# Design review: a nanobody against a bacterial 4Fe-4S Mo/W bis-MGD-type domain-containing protein

The target was a bacterial 4Fe-4S Mo/W bis-MGD-type domain-containing protein, or possibly one domain of it.

Target sequence: METRELICIGCPMGCPLKVEMENGEVVSVSGNTCKRGDVYARKEVTNPTRIVTSSVIVEGGSLAAVSVKTKEDIPKGKIFDIMKELKGVKVNAPVHIGDVILSNVAGTGVDIIATKNVL

Starting nanobody, numbered sequentially along the chain: QVQLQESGGGLVQAGGSLRLSCAASGSVENLYMMGWYRQAPGKLRELVAAIEIDGTTNYADSVKGRFTISRDNAKNTVYLQMNSLKAEDTAVYYCNAIRDIGHELELYWGQGTQVTVSS

All structures and effects on binding were inferred from computed models of the complex, not measured.

## 1. G102->N

The substitution G102->N added a polar side chain to the nanobody's CDR3. The starting design served as the template, meaning the best design so far, and its placement on the target was too uncertain to assign contacts to G102.

The variant ranked worse and was dropped. It had no reliable binding mode either, so contacts could not explain the difference.

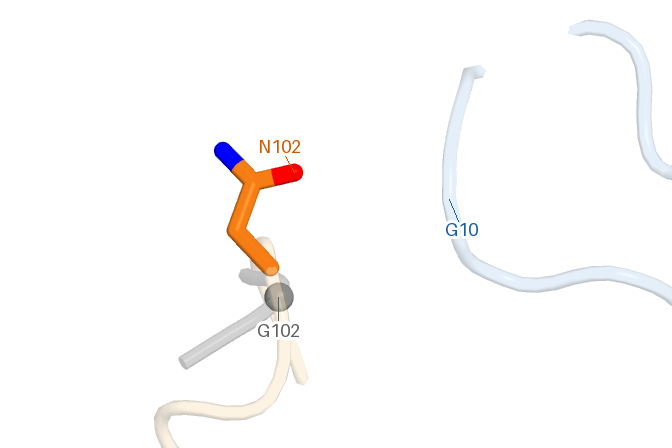
G102->N near target G10, with the earlier binder overlaid on the new pose, the old side chain in gray, the new one in orange and the target residue in blue. Each close-up shows one of several predicted models, with close polar atoms joined by dashes; the description keeps to bonds found in a majority of the models.

## 2. L105->T

L105->T exchanged a CDR3 leucine, whose contacts were undetermined, for the smaller and more polar threonine.

Predicted binding was reduced, and leucine stayed. The nanobody's position remained uncertain, leaving no structural explanation.

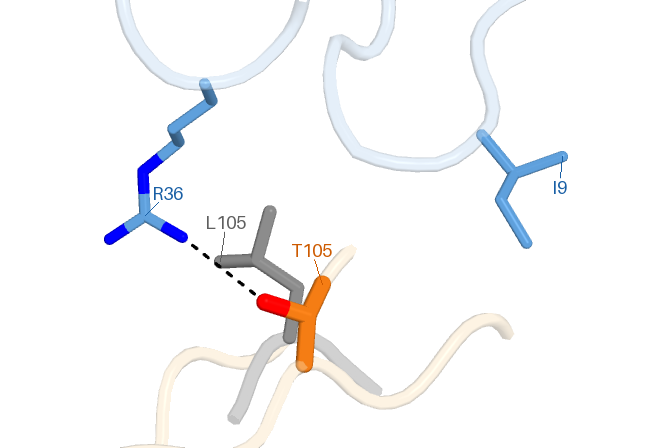
L105->T with target I9 and R36, the earlier binder overlaid on the new pose.

## 3. N96->R

At the base of CDR3, N96->R replaced a short amide with a long, positively charged side chain. No target partner could be assigned to N96.

This substitution was predicted to destabilize the complex and was not kept. Neither model was dependable enough to show why.

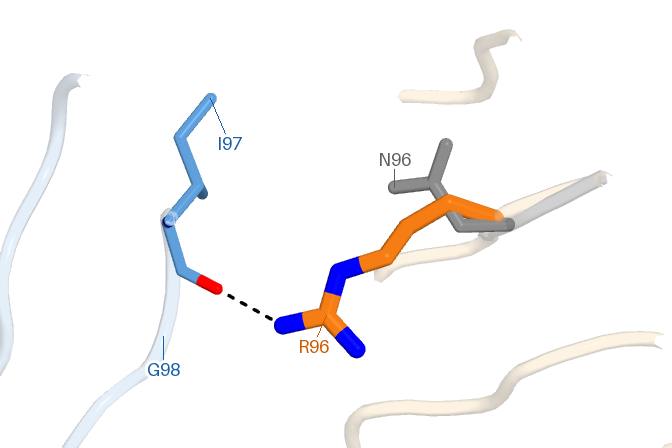
N96->R with target I97 and G98, the earlier binder overlaid on the new pose.

## 4. L105->R

L105->R put a positive charge in place of the CDR3 leucine, which still had no defined contacts.

The variant ranked worse, so the starting design remained the template. Arginine produced no convincing docking and thus no contacts to interpret.

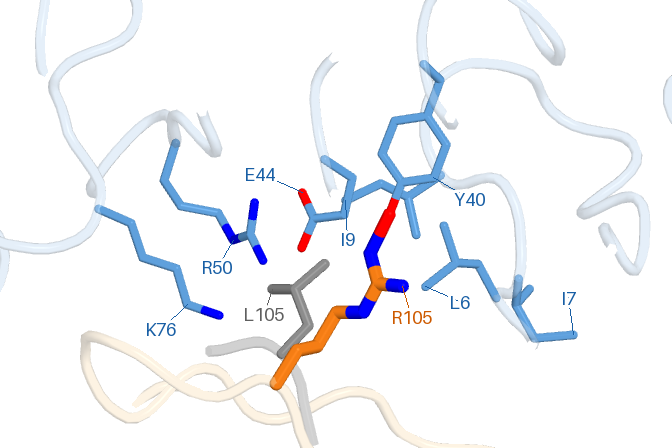
L105->R with target residues including I9, Y40, E44, R50 and K76, the earlier binder overlaid on the new pose.

## 5. L107->I

Further along CDR3, L107->I preserved size and hydrophobicity while moving the side-chain branch closer to the backbone. What L107 touched was unknown.

Predicted binding improved greatly, and the variant became the template. The nanobody now had a defined position, with I107 nestled against target V52, S54, I79 and M83, where a strand met a helix. Its backbone also hydrogen-bonded to that of target T53. Beta-branched residues favor extended backbones, so isoleucine may have helped CDR3 pair with the target strand while fitting the largely nonpolar surface beside it.

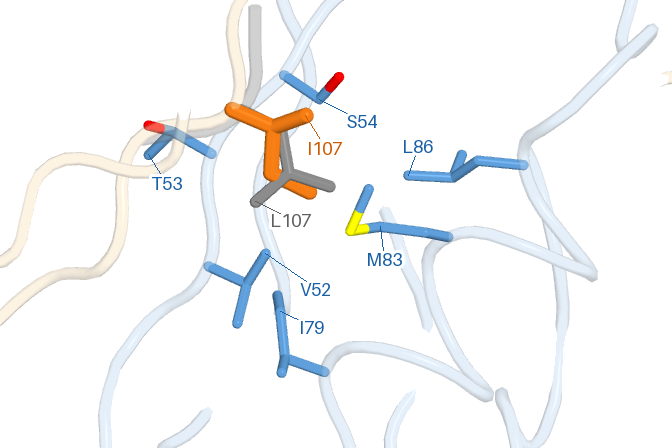
L107->I with target V52, T53, S54, I79, M83 and L86.

## 6. I107->N

I107->N introduced a polar amide where the template's isoleucine lay against target V52, S54, I79 and M83 and paired with the T53 backbone.

The variant ranked far worse, and I107 was retained. The nanobody could no longer be placed reliably. Burying an amide on this surface was probably costly, but since leucine had also fared far worse than isoleucine, shape appeared to matter along with hydrophobicity.

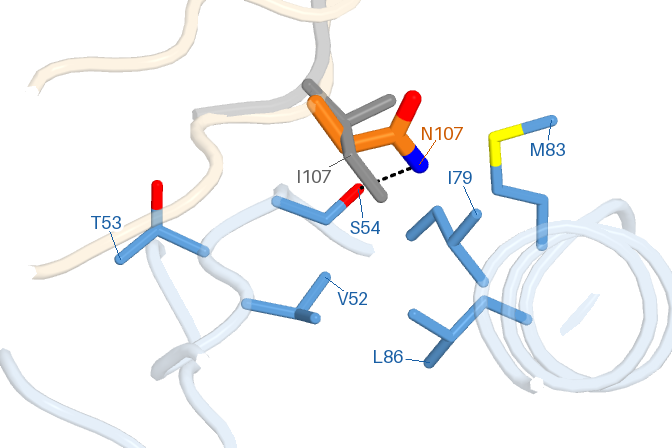
I107->N with target V52, T53, S54, I79, M83 and L86.

## 7. L105->Q

L105->Q made this CDR3 side chain polar but left it neutral. In the current template, L105 rested against target R50, V52, K76 and I79 and formed main-chain hydrogen bonds with the backbone of target I51 and T53.

Predicted binding was sharply reduced, leaving the template as it was. The defined binding mode disappeared. Leucine likely suited a recess lined by valine, isoleucine and the aliphatic stems of arginine and lysine, where an amide would shed water with little compensation.

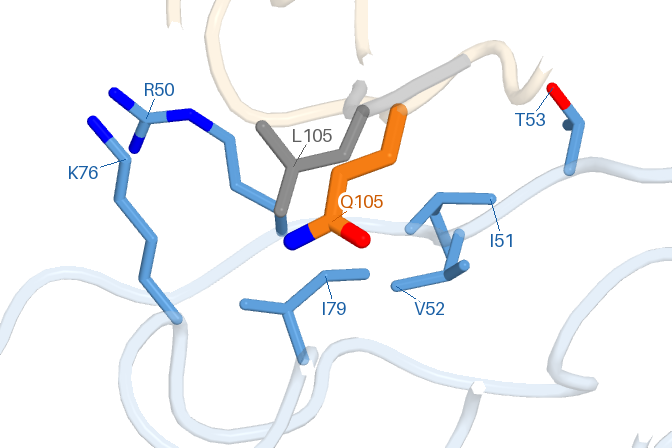
L105->Q with target R50, I51, V52, T53, K76 and I79, the variant overlaid on the template's pose.

## 8. L105->E

L105->E placed a carboxylate where leucine had touched the target's basic R50 and K76 and its nonpolar V52 and I79.

The substitution was predicted to destabilize the complex severely and was discarded. No trustworthy arrangement emerged. Any attraction to the nearby positive charges apparently failed to offset lost hydrophobic packing and the cost of burying an acid.

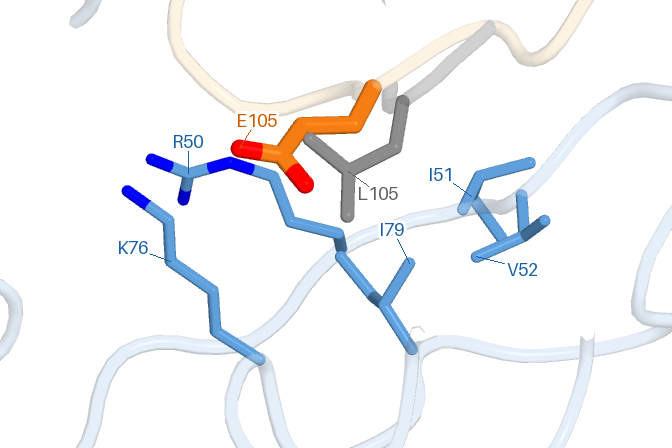
L105->E with target R50, I51, V52, K76 and I79.

## 9. N58->W

In CDR2, N58->W installed a large aromatic ring in place of an asparagine that only grazed target F80.

It ranked worse than the template, which kept N58. Tryptophan found no consistent contact with F80 or any other target residue. The position may have been poorly oriented for ring packing, although the contacts did not clearly explain the decline.

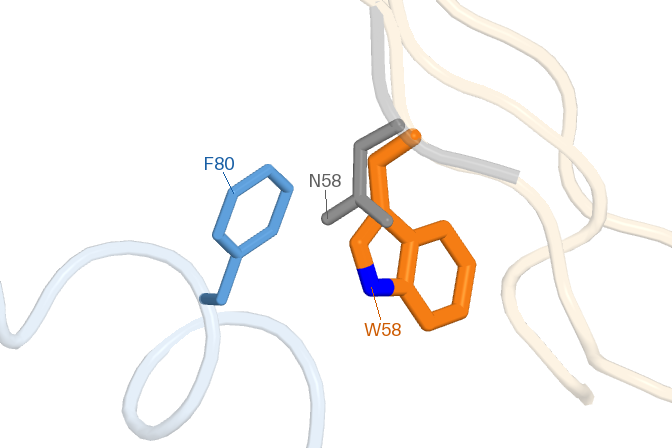
N58->W with target F80.

## 10. E104->D

E104->D shortened an acidic CDR3 side chain by one methylene. The glutamate lay against target I51 and T53 and hydrogen-bonded to T53.

Predicted binding was essentially unchanged, and the substitution was not carried forward. D104 still touched I51 but no longer reached T53, and the nanobody's L105 lost its contact with target V52. This tolerance suggested that the hydrogen bond from E104 contributed little.

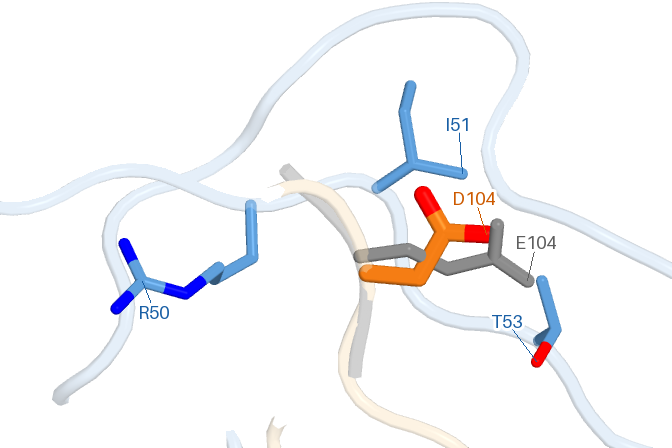
E104->D with target R50, I51 and T53.

## 11. H103->Y

H103->Y exchanged one aromatic CDR3 residue for another. The histidine engaged the target through a hydrogen bond between its backbone and that of I51.

The variant ranked about level with the template, so H103 stayed. Y103 made the same bond. Because the interaction ran through the main chain, the choice between these rings probably mattered little.

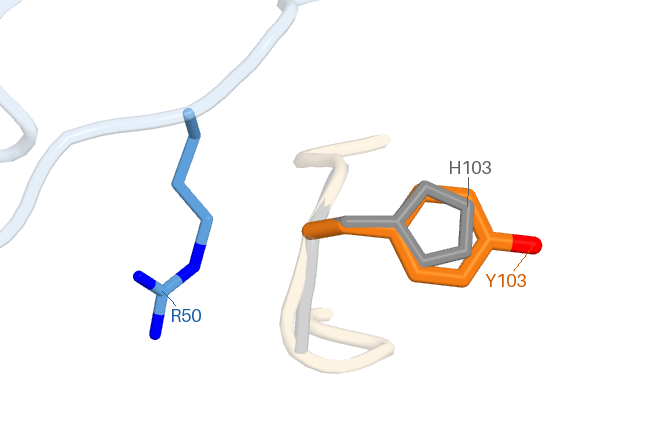
H103->Y with target R50.

## 12. L105->Y

L105->Y brought a phenol ring to the spot where leucine sat among target R50, V52, K76 and I79.

Predicted binding fell steeply, and leucine was kept. The models no longer supported a clear placement. Tyrosine may have been too bulky or rigid for the recess. Together with the glutamine and glutamate variants, this pointed to a preference for a medium-sized aliphatic side chain.

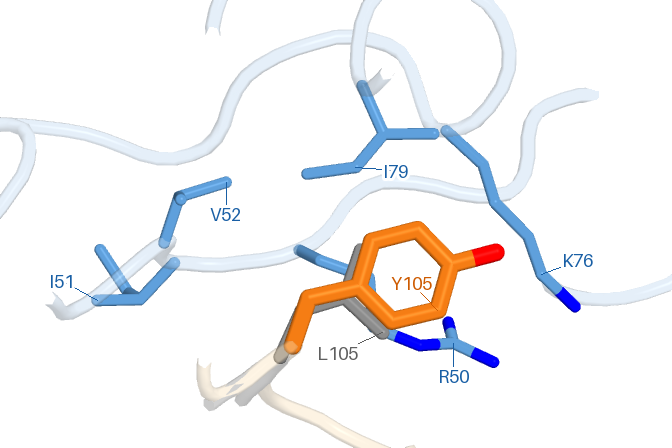
L105->Y with target R50, I51, V52, K76 and I79.

## 13. D100->V

D100->V replaced a CDR3 aspartate with a small hydrophobic residue. D100 formed salt bridges with target R50 and K76.

The variant ranked far worse and was set aside. It lacked a dependable binding mode, most likely because valine could not pair with those basic side chains. Compared with L105->E, the result suggested that an acid near R50 and K76 was useful only when suitably positioned.

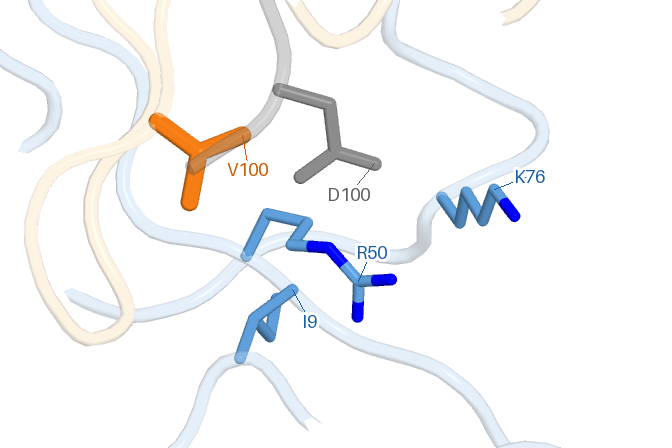
D100->V with target I9, R50 and K76.

## 14. E104->R

E104->R reversed the charge of the CDR3 residue that leaned on target I51 and T53 and hydrogen-bonded to the latter.

The substitution was predicted to stabilize the complex, and R104 joined I107 in the template. Arginine kept the packing against I51 and T53 without the hydrogen bond, which the aspartate variant had already suggested was dispensable. Contacts alone did not explain the gain. A more favorable charge balance was one possibility, but no new salt bridge appeared.

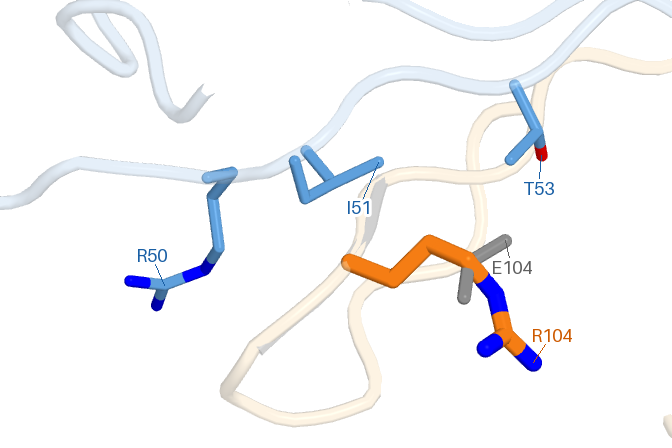
E104->R with target R50, I51 and T53.

## 15. Y32->W

In CDR1, Y32->W enlarged an aromatic side chain that rested against target K76.

The variant ranked better and became the template, now carrying W32, R104 and I107. Tryptophan maintained the K76 contact and also reached target I79. Its broader ring probably covered more of the helix, extending the nonpolar patch already engaged by CDR3.

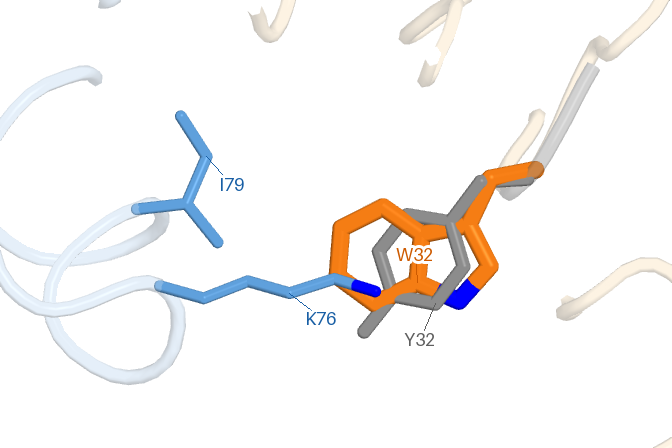
Y32->W with target K76 and I79.

## 16. I98->V

I98->V trimmed one carbon from a CDR3 side chain in contact with target I79 and M83.

There was no appreciable change in predicted binding, and the template kept I98. Valine touched the same residues, suggesting that the smaller beta-branched side chain was sufficient here.

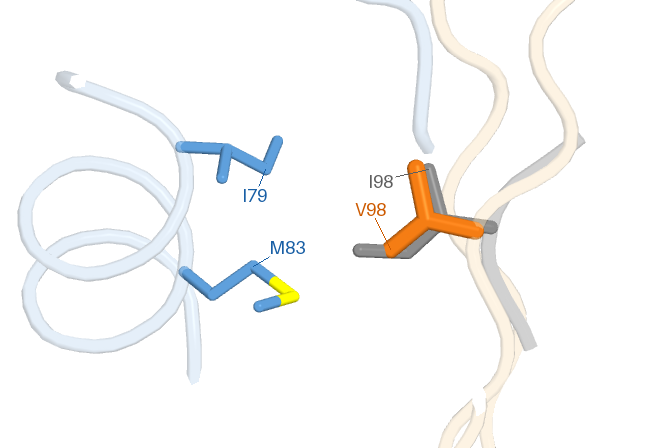
I98->V with target I79 and M83.

## 17. W32->T

W32->T put a small polar residue in place of the CDR1 indole spanning target K76 and I79.

Predicted binding was greatly reduced, so W32 remained. Threonine made no persistent contact with the target. The series was consistent with a need for reach and surface area: tryptophan covered K76 and I79, tyrosine only K76, and threonine neither.

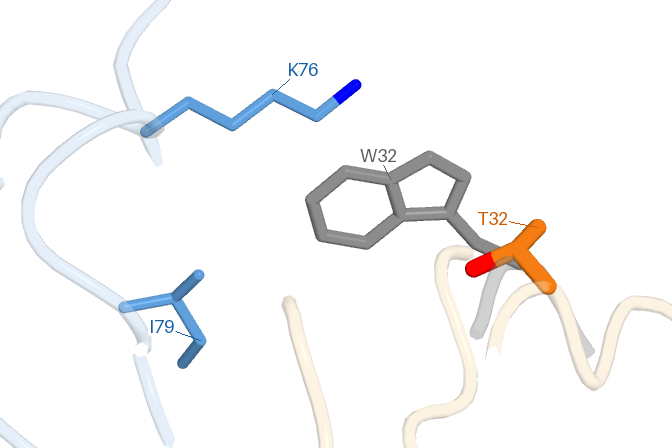
W32->T with target K76 and I79.

## The resulting design

The best design overall combined Y32->W, E104->R and L107->I. It ranked far better than the starting nanobody, although confidence in its predicted interface was only moderate.

Final sequence: QVQLQESGGGLVQAGGSLRLSCAASGSVENLWMMGWYRQAPGKLRELVAAIEIDGTTNYADSVKGRFTISRDNAKNTVYLQMNSLKAEDTAVYYCNAIRDIGHRLEIYWGQGTQVTVSS

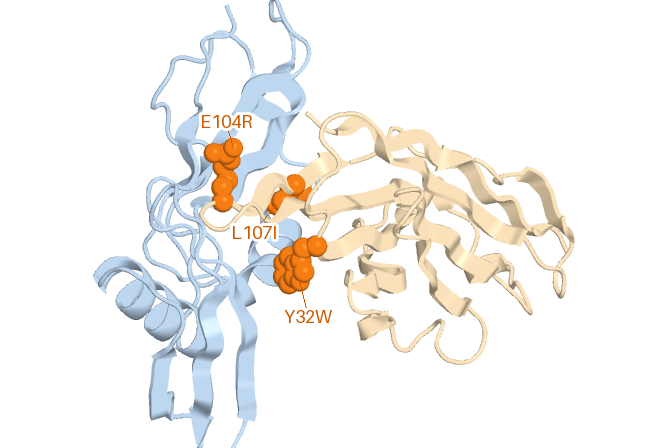
The whole final complex, with the target in pale blue, the nanobody in pale orange and side chains that differ from the start as orange spheres.

## What the predictions favored for this target

The predictions favored a CDR3 running alongside the target strand, with the backbones of nanobody H103, L105 and I107 bonded to target I51 and T53. Isoleucine at 107 and leucine at 105 occupied the surface between that strand and the adjacent helix, while acidic D100 paired with target R50 and K76. A large aromatic at nanobody position 32 covered target K76 and I79, and either isoleucine or valine served at 98. Arginine was preferred to glutamate at 104, and 103 accepted histidine or tyrosine.

Other modelled contacts went untested: nanobody M33 and A50 met target F80, Y37 and W109 met target M83, and R45 engaged target K87.

The choices to avoid for predicted binding were leucine or asparagine at 107, polar, charged or bulky replacements at 105, loss of the acid at 100, and a small residue at 32. Tryptophan at 58 carried a lesser penalty. So did arginine at 96 and asparagine at 102, although those were tried only before the nanobody had a defined binding mode.